# Mutating a nanobody against an HxlR-type helix-turn-helix protein

The most distinctive residue at this site is a helical arginine of the target, contacted by both a CDR2 leucine and a CDR3 phenylalanine of the starting nanobody. The target is an HTH hxlR-type domain-containing protein from Ktedonobacterales, possibly just one domain of it.

Target sequence: MLELIADKWTALIFALLERQPTRFNELQRAIDGISHKVLTQTLRNLEQRGIVQRKITPTNPPAVEYSLSPLGITLIPLMAMLRQWAEEHMEEVEQARLVYGEKEEKIYG

Starting nanobody: QLQLVESGGGLVQAGGSMRLSCAASRNIENMLMGWHRQAPGKQRELVAKILVKLTAYADSVKGRFTISRDNTKNTVYLQMNSLKVEDTAVYYCAAGFNFNTWQYWGQGTQVTVSS

In silico complex, binder last:
């Protein structure tokens, strides 16, 4: 679950589905760089967990659209909080990484 | 943290055009970006927003305003054409992580449309 929620593709999919129910091809066109395979797998994983649901729209021909379930909607503010935390602490995290790398060079290097 | 700086505002005659820019201090490619405006005595209102390739506009500006971005410059633009006096406002750049909420705001740039 947490790996799926932390995925960058999941964040974009959530934001697009927050707007409105959306067809697979529309999602793929909106998200630069996502492959058909990755989008398929991500949506399948979310659907398996009850986060995303498929709807058949009675058009001619019939259309399949994805939407956020009520459970999925509860995740929107949580995902935004995680991304905001990352943005606000990015410099501190990077500084710690550099300090760790300097220690590794001195000990092993 | 993300900083947003607007530029390009000023005085323009009705019917004219103007382009606003919003420079972001970090990569904004996967963020909701948008422009809001606040006219004197009115509440701040959404003008336009962009998420990846999807755009949305207030009804009052559809067909006249265009939001766009240049990811290589971490910059968002608002092209304003056929300006009207009622477009006079302070315009704010904003950024967020979902489709409907805004976590970061610029300081604003004044746009004044004279008749």
């Amino acid at each position: 679950m947490l790996e799926l929620i932390a995925d960058k593709w999941t964040a974009l999919i959530f934001a697009l589905l927050e707007r409105q129910p959306t067809r697979f091809n529309e999602l793929q066109r909106a998200i630069d760089g996502i492959s058909h395979k990755v989008l398929t797998q991500t949506l399948r994983n979310l659907e398996q967990r009850g986060i995303v649901q498929r709807k058949i729209t009675p058009t001619n021909p019939p259309a399949v659209e994805y939407s956020l379930s009520p459970l999925g909607i509860t995740l929107i503010p949580l995902m935004a909080m995680l991304r905001q935390w990352a943005e606000e602490h990015m410099e501190e995290v990077e500084q710690a990484r550099l300090v760790y790398g300097e220690k590794e060079e001195k000990i092993y290097g | 943290q993300l900083q947003l700086v607007e530029s390009g505002g000023g005085l323009v005659q009705a019917g004219g055009s103007m382009r606003l820019s919003c420079a972001a201090s970090r990569n904004i490619e996967n963020m909701l970006m948008g422009w809001h405006r606040q006219a004197p005595g009115k509440q701040r209102e959404l003008v336009a927003k962009i998420l990846v390739k999807l755009t949305a506009y207030a009804d009052s500006v559809k067909g006249r305003f265009t939001i766009s971005r240049d990811n290589t410059k971490n910059t968002v633009y608002l092209q304003m054409n056929s300006l009207k006096v009622e477009d006079t406002a302070v315009y704010y750049c904003a950024a967020g992580f979902n489709f409907n909420t805004w976590q970061y705001w610029g300081q604003g740039t004044q746009v004044t449309v004279s008749s």

Numbering is sequential along each chain rather than by an antibody scheme. All structures and mutation effects here are computed, not measured. Each mutant is made from and compared with the best nanobody so far, called the parent.

## 1. F97E

F97 in CDR3 lies against target A80, R83, Q84 and E87, with a backbone hydrogen bond to R83. For the F97E variant, binding probably deteriorates sharply. No reliable pose emerges. Glutamate likely gives up a broad packing surface while bringing negative charge near target E87.

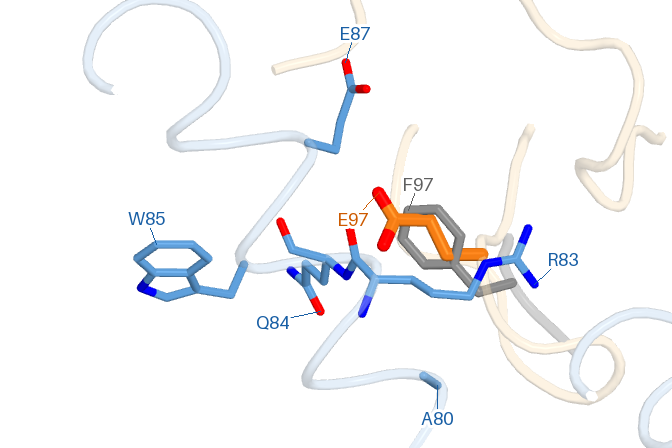
F97E overlaid on the parent's pose, with the old side chain gray, the new one orange and target residues including A80, R83, Q84 and E87 blue. Throughout, dashed lines are the polar contacts of just the one model drawn; a bond that most other predictions lack is treated as absent in the text.

## 2. L54K and F97Y

L54 in CDR2 rests on target L16 and R19, while F97 covers the helix around target R83. For this double mutant, predicted affinity declines steeply. The complex is too uncertain to read. A charge beside target L16 or a crowded tyrosine hydroxyl could each be responsible.

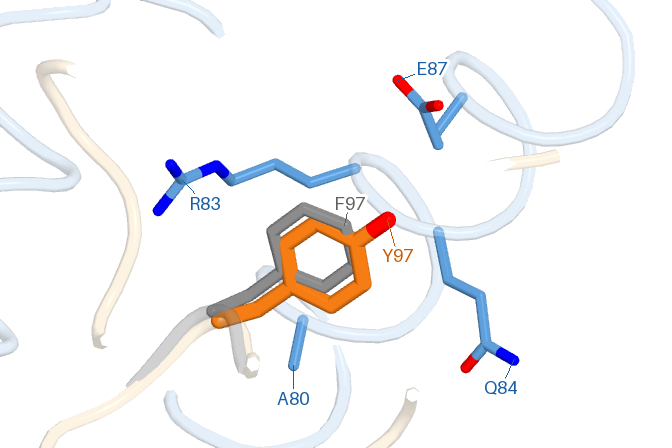
F97Y overlaid on the parent's pose, beside target A80, R83, Q84 and E87.

## 3. L51I and L54K

L51 in CDR2 touches target A15 and L16, and L54 shares that target leucine. If both mutations are made, the nanobody is expected to bind far worse. It has no dependable placement. Both mutants containing L54K fare badly, which casts suspicion on the lysine without isolating it.

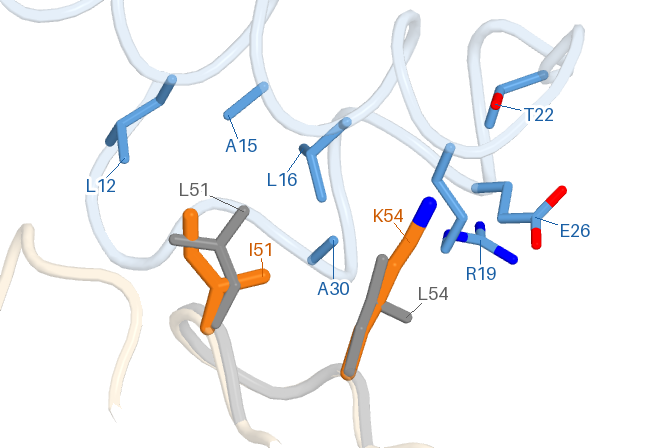
L51I and L54K overlaid on the parent's pose, near target A15, L16 and R19.

## 4. L51P and F97Y

These mutations alter the leucine on target A15 and L16 and the ring on target R83 and Q84. Binding of this variant probably deteriorates severely. Its contacts are unresolved. Proline may distort CDR2, although the tyrosine's share of the damage is unknown.

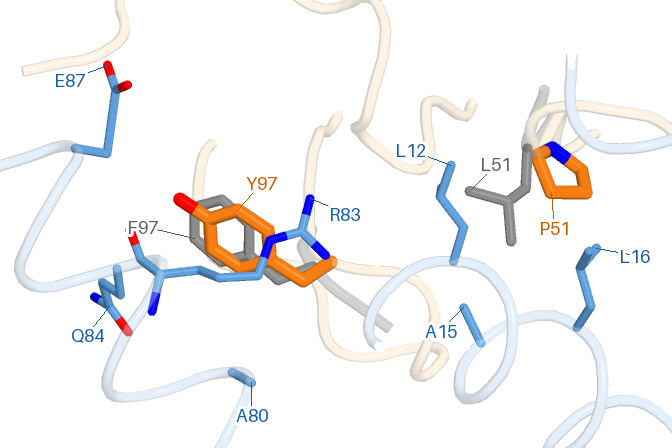
L51P and F97Y overlaid on the parent's pose, near target A15, L16, R83 and Q84.

## 5. N30F

N30 in CDR1 contacts target L12 and makes a backbone hydrogen bond to target R83. For N30F, computed affinity declines a long way. No trustworthy pose results. The asparagine reaches two separate stretches of the target, and a phenyl ring may not fit between them.

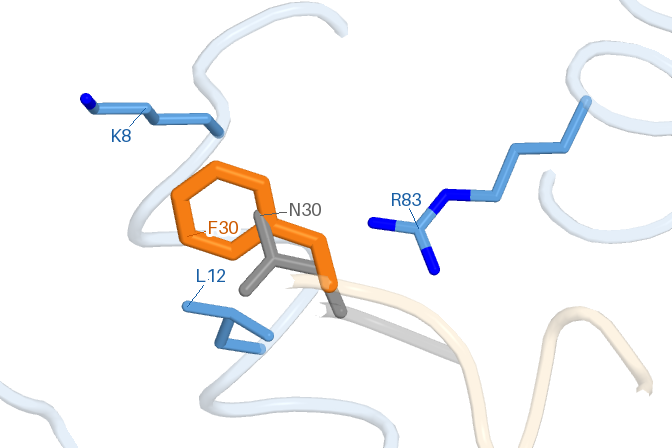
N30F beside target K8, L12 and R83.

## 6. F99R

F99 in CDR3 leans on target E18 and R19 and has a backbone hydrogen bond to E18. With F99R, the nanobody is predicted to bind much worse. The binding mode becomes uncertain. Lost ring packing and repulsion from target R19 plausibly outweigh any attraction to the neighboring glutamate.

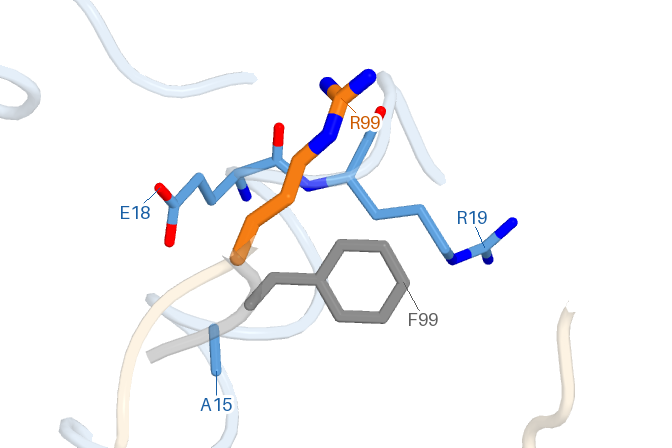
F99R overlaid on the parent's pose, beside target A15, E18 and R19.

## 7. R26G and Y104R

R26 in CDR1 forms salt bridges with target E87 and E91 and touches M90, while Y104 in CDR3 also contacts target E87. For this pair, binding probably deteriorates. The nanobody cannot be placed confidently. Glycine cannot form those bridges, and an arginine elsewhere near the acidic patch apparently does not compensate.

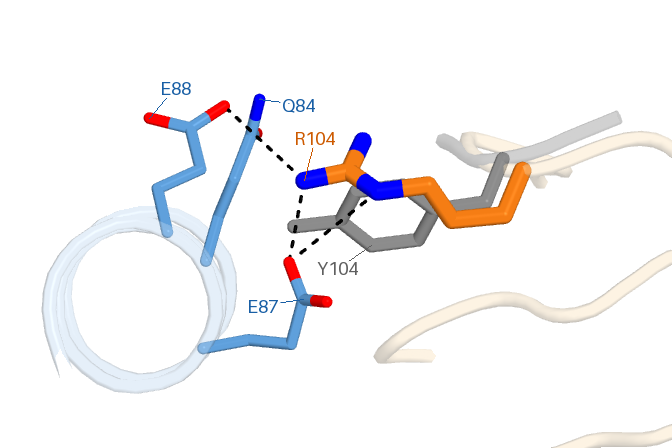
Y104R beside target Q84, E87 and E88.

## 8. K53Y and Q103T

K53 in CDR2 pairs with target D32, and Q103 in CDR3 rests against target Q84. For this variant, modelled affinity declines heavily. There is no firm pose to inspect. Tyrosine lacks the charge for the salt bridge and threonine has less reach than glutamine, so either may contribute.

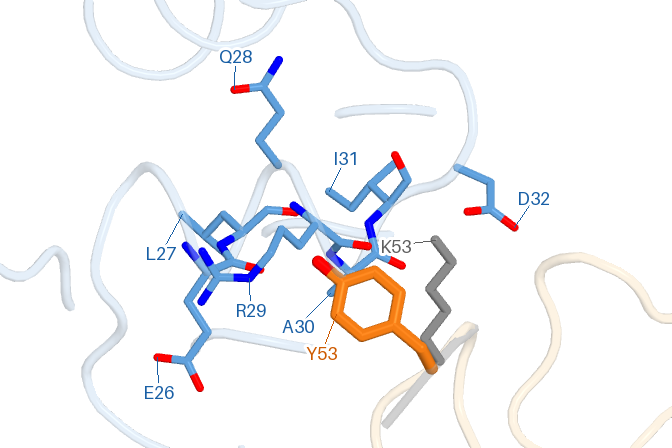
K53Y overlaid on the parent's pose, near target R29, A30 and D32.

## 9. L54W

Here the leucine on target L16 and R19 changes alone. If L54W is made, the nanobody is expected to bind far worse. Its position on the target is unresolved. Since tryptophan is also hydrophobic, the likely problem is bulk or shape.

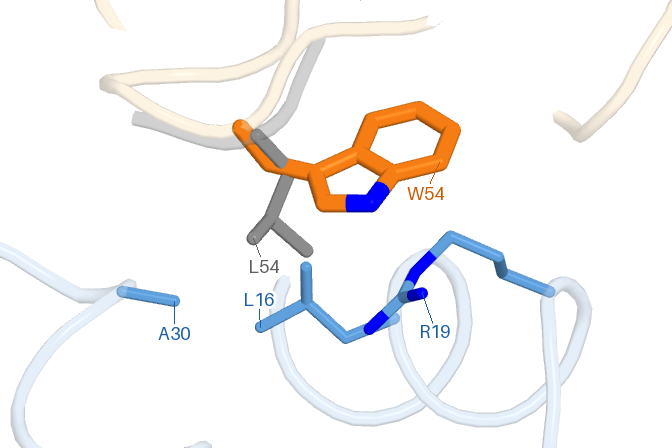
L54W overlaid on the parent's pose, beside target L16, R19 and A30.

## 10. V52T and A56D

In CDR2, V52 touches target A30, while A56 has no consistent partner. For this double mutant, binding probably improves, and it becomes the parent.

T52 keeps the contact and adds a hydrogen bond to the backbone of target A30, and D56 forms a salt bridge with target R19. Threonine is nearly the same shape as valine, so it can supply a hydroxyl with little repacking, while aspartate complements an arginine already in the interface. Either or both may account for the gain.

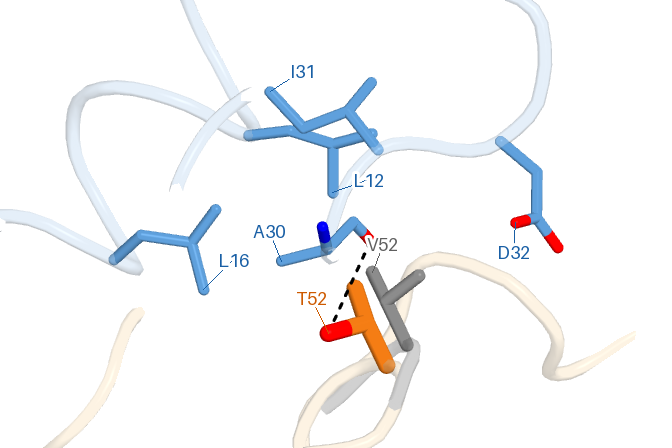
V52T near target L12, L16, A30 and I31.

## 11. R26M and T52L

R26 bridges to target E87 and E91, and T52 hydrogen-bonds to the backbone of target A30. For this variant, predicted affinity declines. M26 only grazes target E87, while L52 contacts target L16, A30 and I31 without the hydrogen bond. The extra hydrophobic contact seemingly does not repay the polar interactions lost across the two positions.

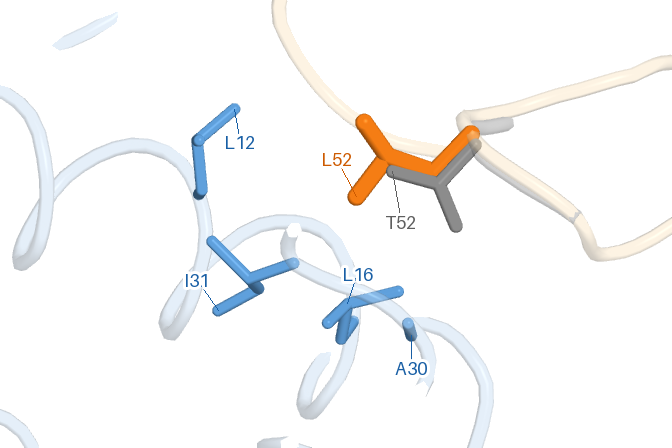
T52L beside target L12, L16, A30 and I31.

## 12. L54V and F97I

L54 sits on target L16 and R19, and F97 spans the target helix from A80 to E87. With both side chains made smaller, the nanobody is predicted to bind worse. V54 keeps the same partners, whereas I97 retains target A80, R83 and Q84 but loses E87. That points tentatively to the missing ring, which may cover the helix better than a branched chain.

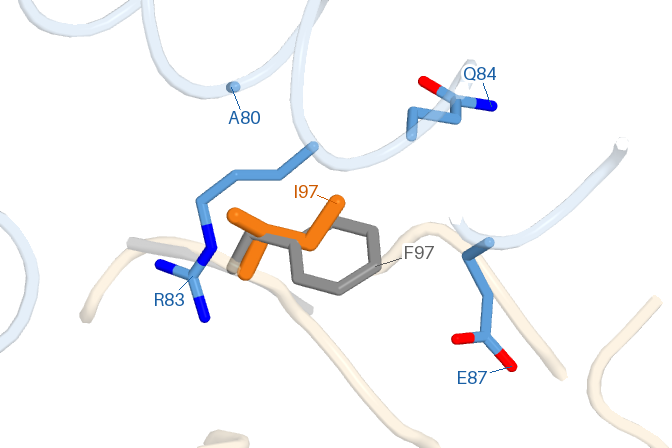
F97I beside target A80, R83, Q84 and E87.

## 13. L51M and T52V

L51 covers target A15 and L16, next to the hydrogen bond between T52 and target A30. For this pair, binding probably deteriorates. M51 loses target L16 and V52 loses the hydrogen bond, although binder K53 gains contact with target A30. The result fits a useful role for the threonine hydroxyl, but poorer packing by methionine could also explain it.

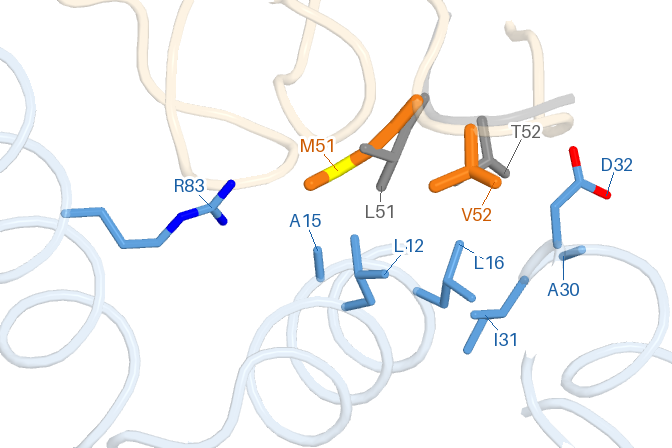
L51M and T52V near target A15, L16 and A30.

## 14. N98G

N98 in CDR3 contacts target E18 and I76. For N98G, computed affinity improves, so glycine joins T52 and D56 in the parent.

G98 only brushes target A15, E18 and R83, and binder F97 loses its backbone hydrogen bond to target R83. The contacts therefore do not explain the gain. Glycine may relieve crowding or allow a more comfortable loop conformation.

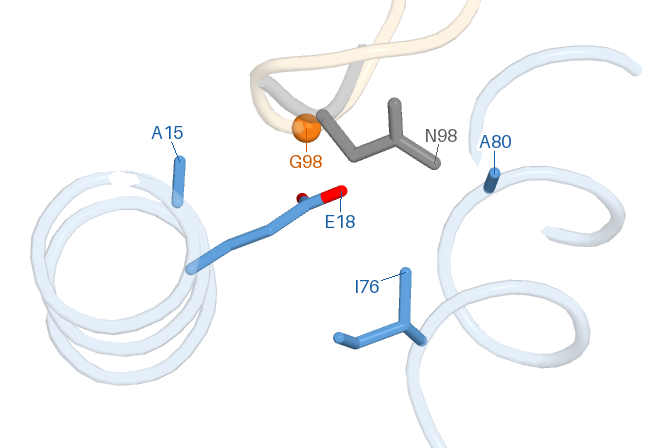
N98G beside target A15, E18, I76 and A80.

## 15. R26Y and F99M

R26 engages target E87, M90 and E91, while F99 lies on target E18 and R19. If both are mutated, the nanobody is expected to bind much worse.

Y26 touches only target E87, with no salt bridges, whereas M99 keeps its predecessor's contacts. Binder L2 also stops packing against target E87, and binder Y104 loses a hydrogen bond to target E88. The visible losses cluster on the acidic patch, suggesting R26Y, though removing the ring at position 99 may cost something too.

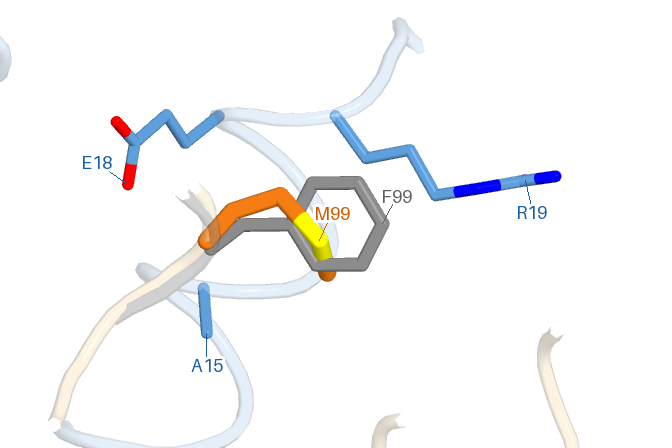
F99M beside target A15, E18 and R19.

## 16. R26N and D56E

Both old residues make salt bridges, R26 with target E87 and E91 and D56 with target R19. For this variant, binding probably stays about the same, and the parent is kept.

N26 hydrogen-bonds to target E87, and E56 preserves the bridge to target R19. A neutral hydrogen-bonding side chain may therefore suffice at position 26, unless the longer acid at 56 is masking a loss.

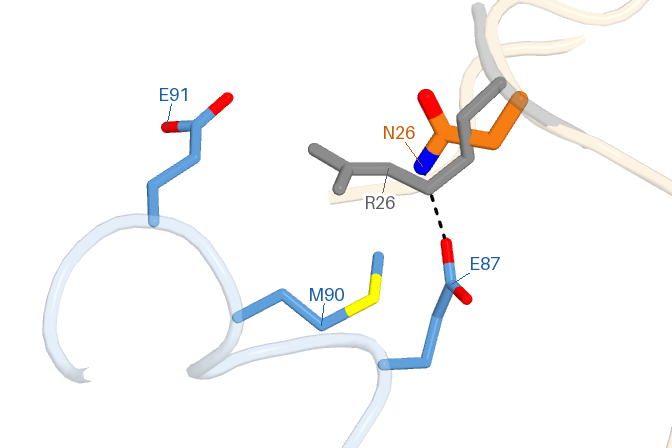
R26N beside target E87, M90 and E91.

## 17. Y104N

In this parent, Y104 rests against target E87 and E88 and hydrogen-bonds to the latter. For Y104N, predicted affinity declines.

N104 hardly reaches target E87. Binder L2 loses its packing against target E87, as does F97 against target A80, while binder Q1 gains a backbone hydrogen bond to target E91. Tyrosine's length likely both delivers the hydroxyl and helps seat nearby residues on the helix.

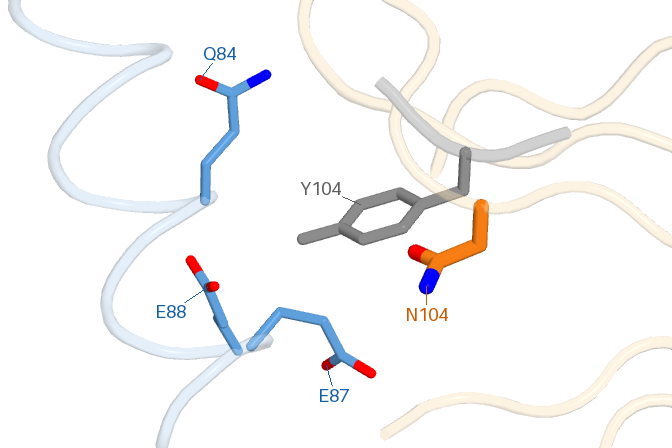
Y104N beside target Q84, E87 and E88.

## 18. F99I and N100D

F99 contacts target E18 and R19, and its CDR3 neighbor N100 touches and hydrogen-bonds to target E18. With these mutations, the nanobody is predicted to bind far worse. No convincing pose remains. Aspartate would replace a hydrogen-bond donor with a negative charge facing glutamate, and isoleucine removes the flat ring, so both are suspects.

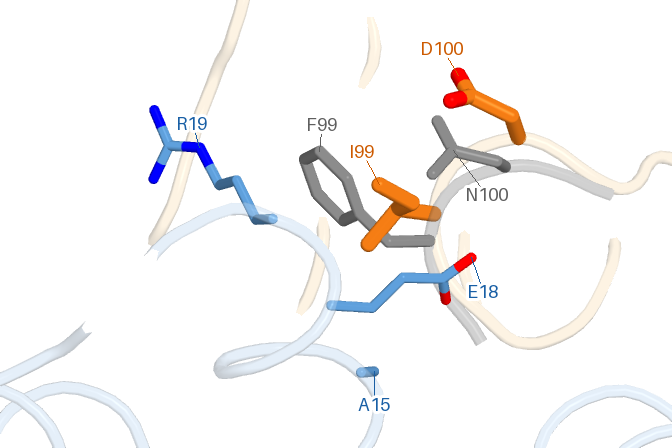
F99I and N100D beside target A15, E18 and R19.

## 19. L54V and F99Y

L54 now touches target L16, R19 and A30, while F99 lies against target E18 and R19. For this double mutant, binding probably improves, and both mutations are kept.

V54 retains target L16 and R19. Y99 preserves the phenylalanine's contacts and adds a hydrogen bond to target R19, a plausible source of the gain, though neither mutation is tested alone. L54V also appears in mutant 12, so its partner there, F97I, looks the likelier cause of that decline.

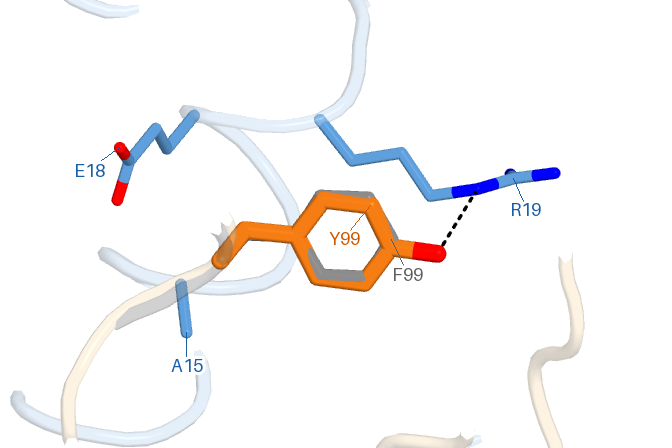
F99Y beside target A15, E18 and R19.

## What this target wants

Mutant 19 is the best overall, carrying V52T, L54V, A56D, N98G and F99Y. It is predicted to bind far better than the start, with a confidently modelled interface.

Final nanobody: QLQLVESGGGLVQAGGSMRLSCAASRNIENMLMGWHRQAPGKQRELVAKILTKVTDYADSVKGRFTISRDNTKNTVYLQMNSLKVEDTAVYYCAAGFGYNTWQYWGQGTQVTVSS

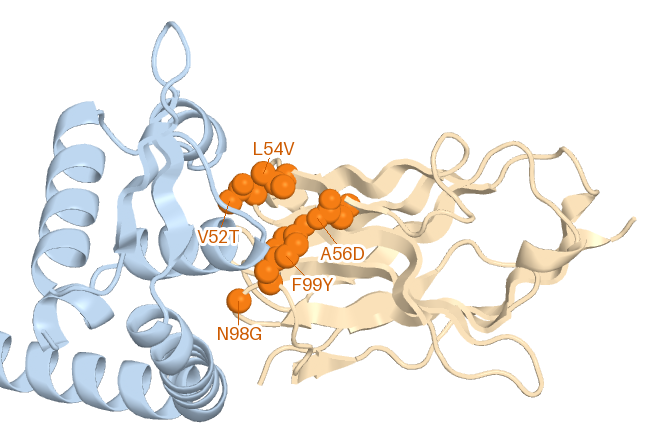
The final complex, with the target pale blue, the nanobody pale orange and side chains that differ from the start as orange spheres.

Around target E18 and R19, the predictions favor an acid at binder position 56, glycine at 98, an aromatic ring at 99 (tyrosine in the best design) and asparagine at 100. Along target A15, L16, A30 and D32, they favor leucine at binder position 51, threonine at 52, lysine at 53 and a modest aliphatic residue at 54. On the target helix from A80 to E91, they favor binder F97, Y104 and a hydrogen-bond donor such as arginine or asparagine at 26. Many of these preferences rest on paired mutations and remain tentative.

The single mutants argue against bulky rings at binder positions 30 and 54, glutamate at 97, arginine at 99 and shortening 104 to asparagine. Overall, the predictions favor preserving the existing packing while adding polar groups where the target offers a partner.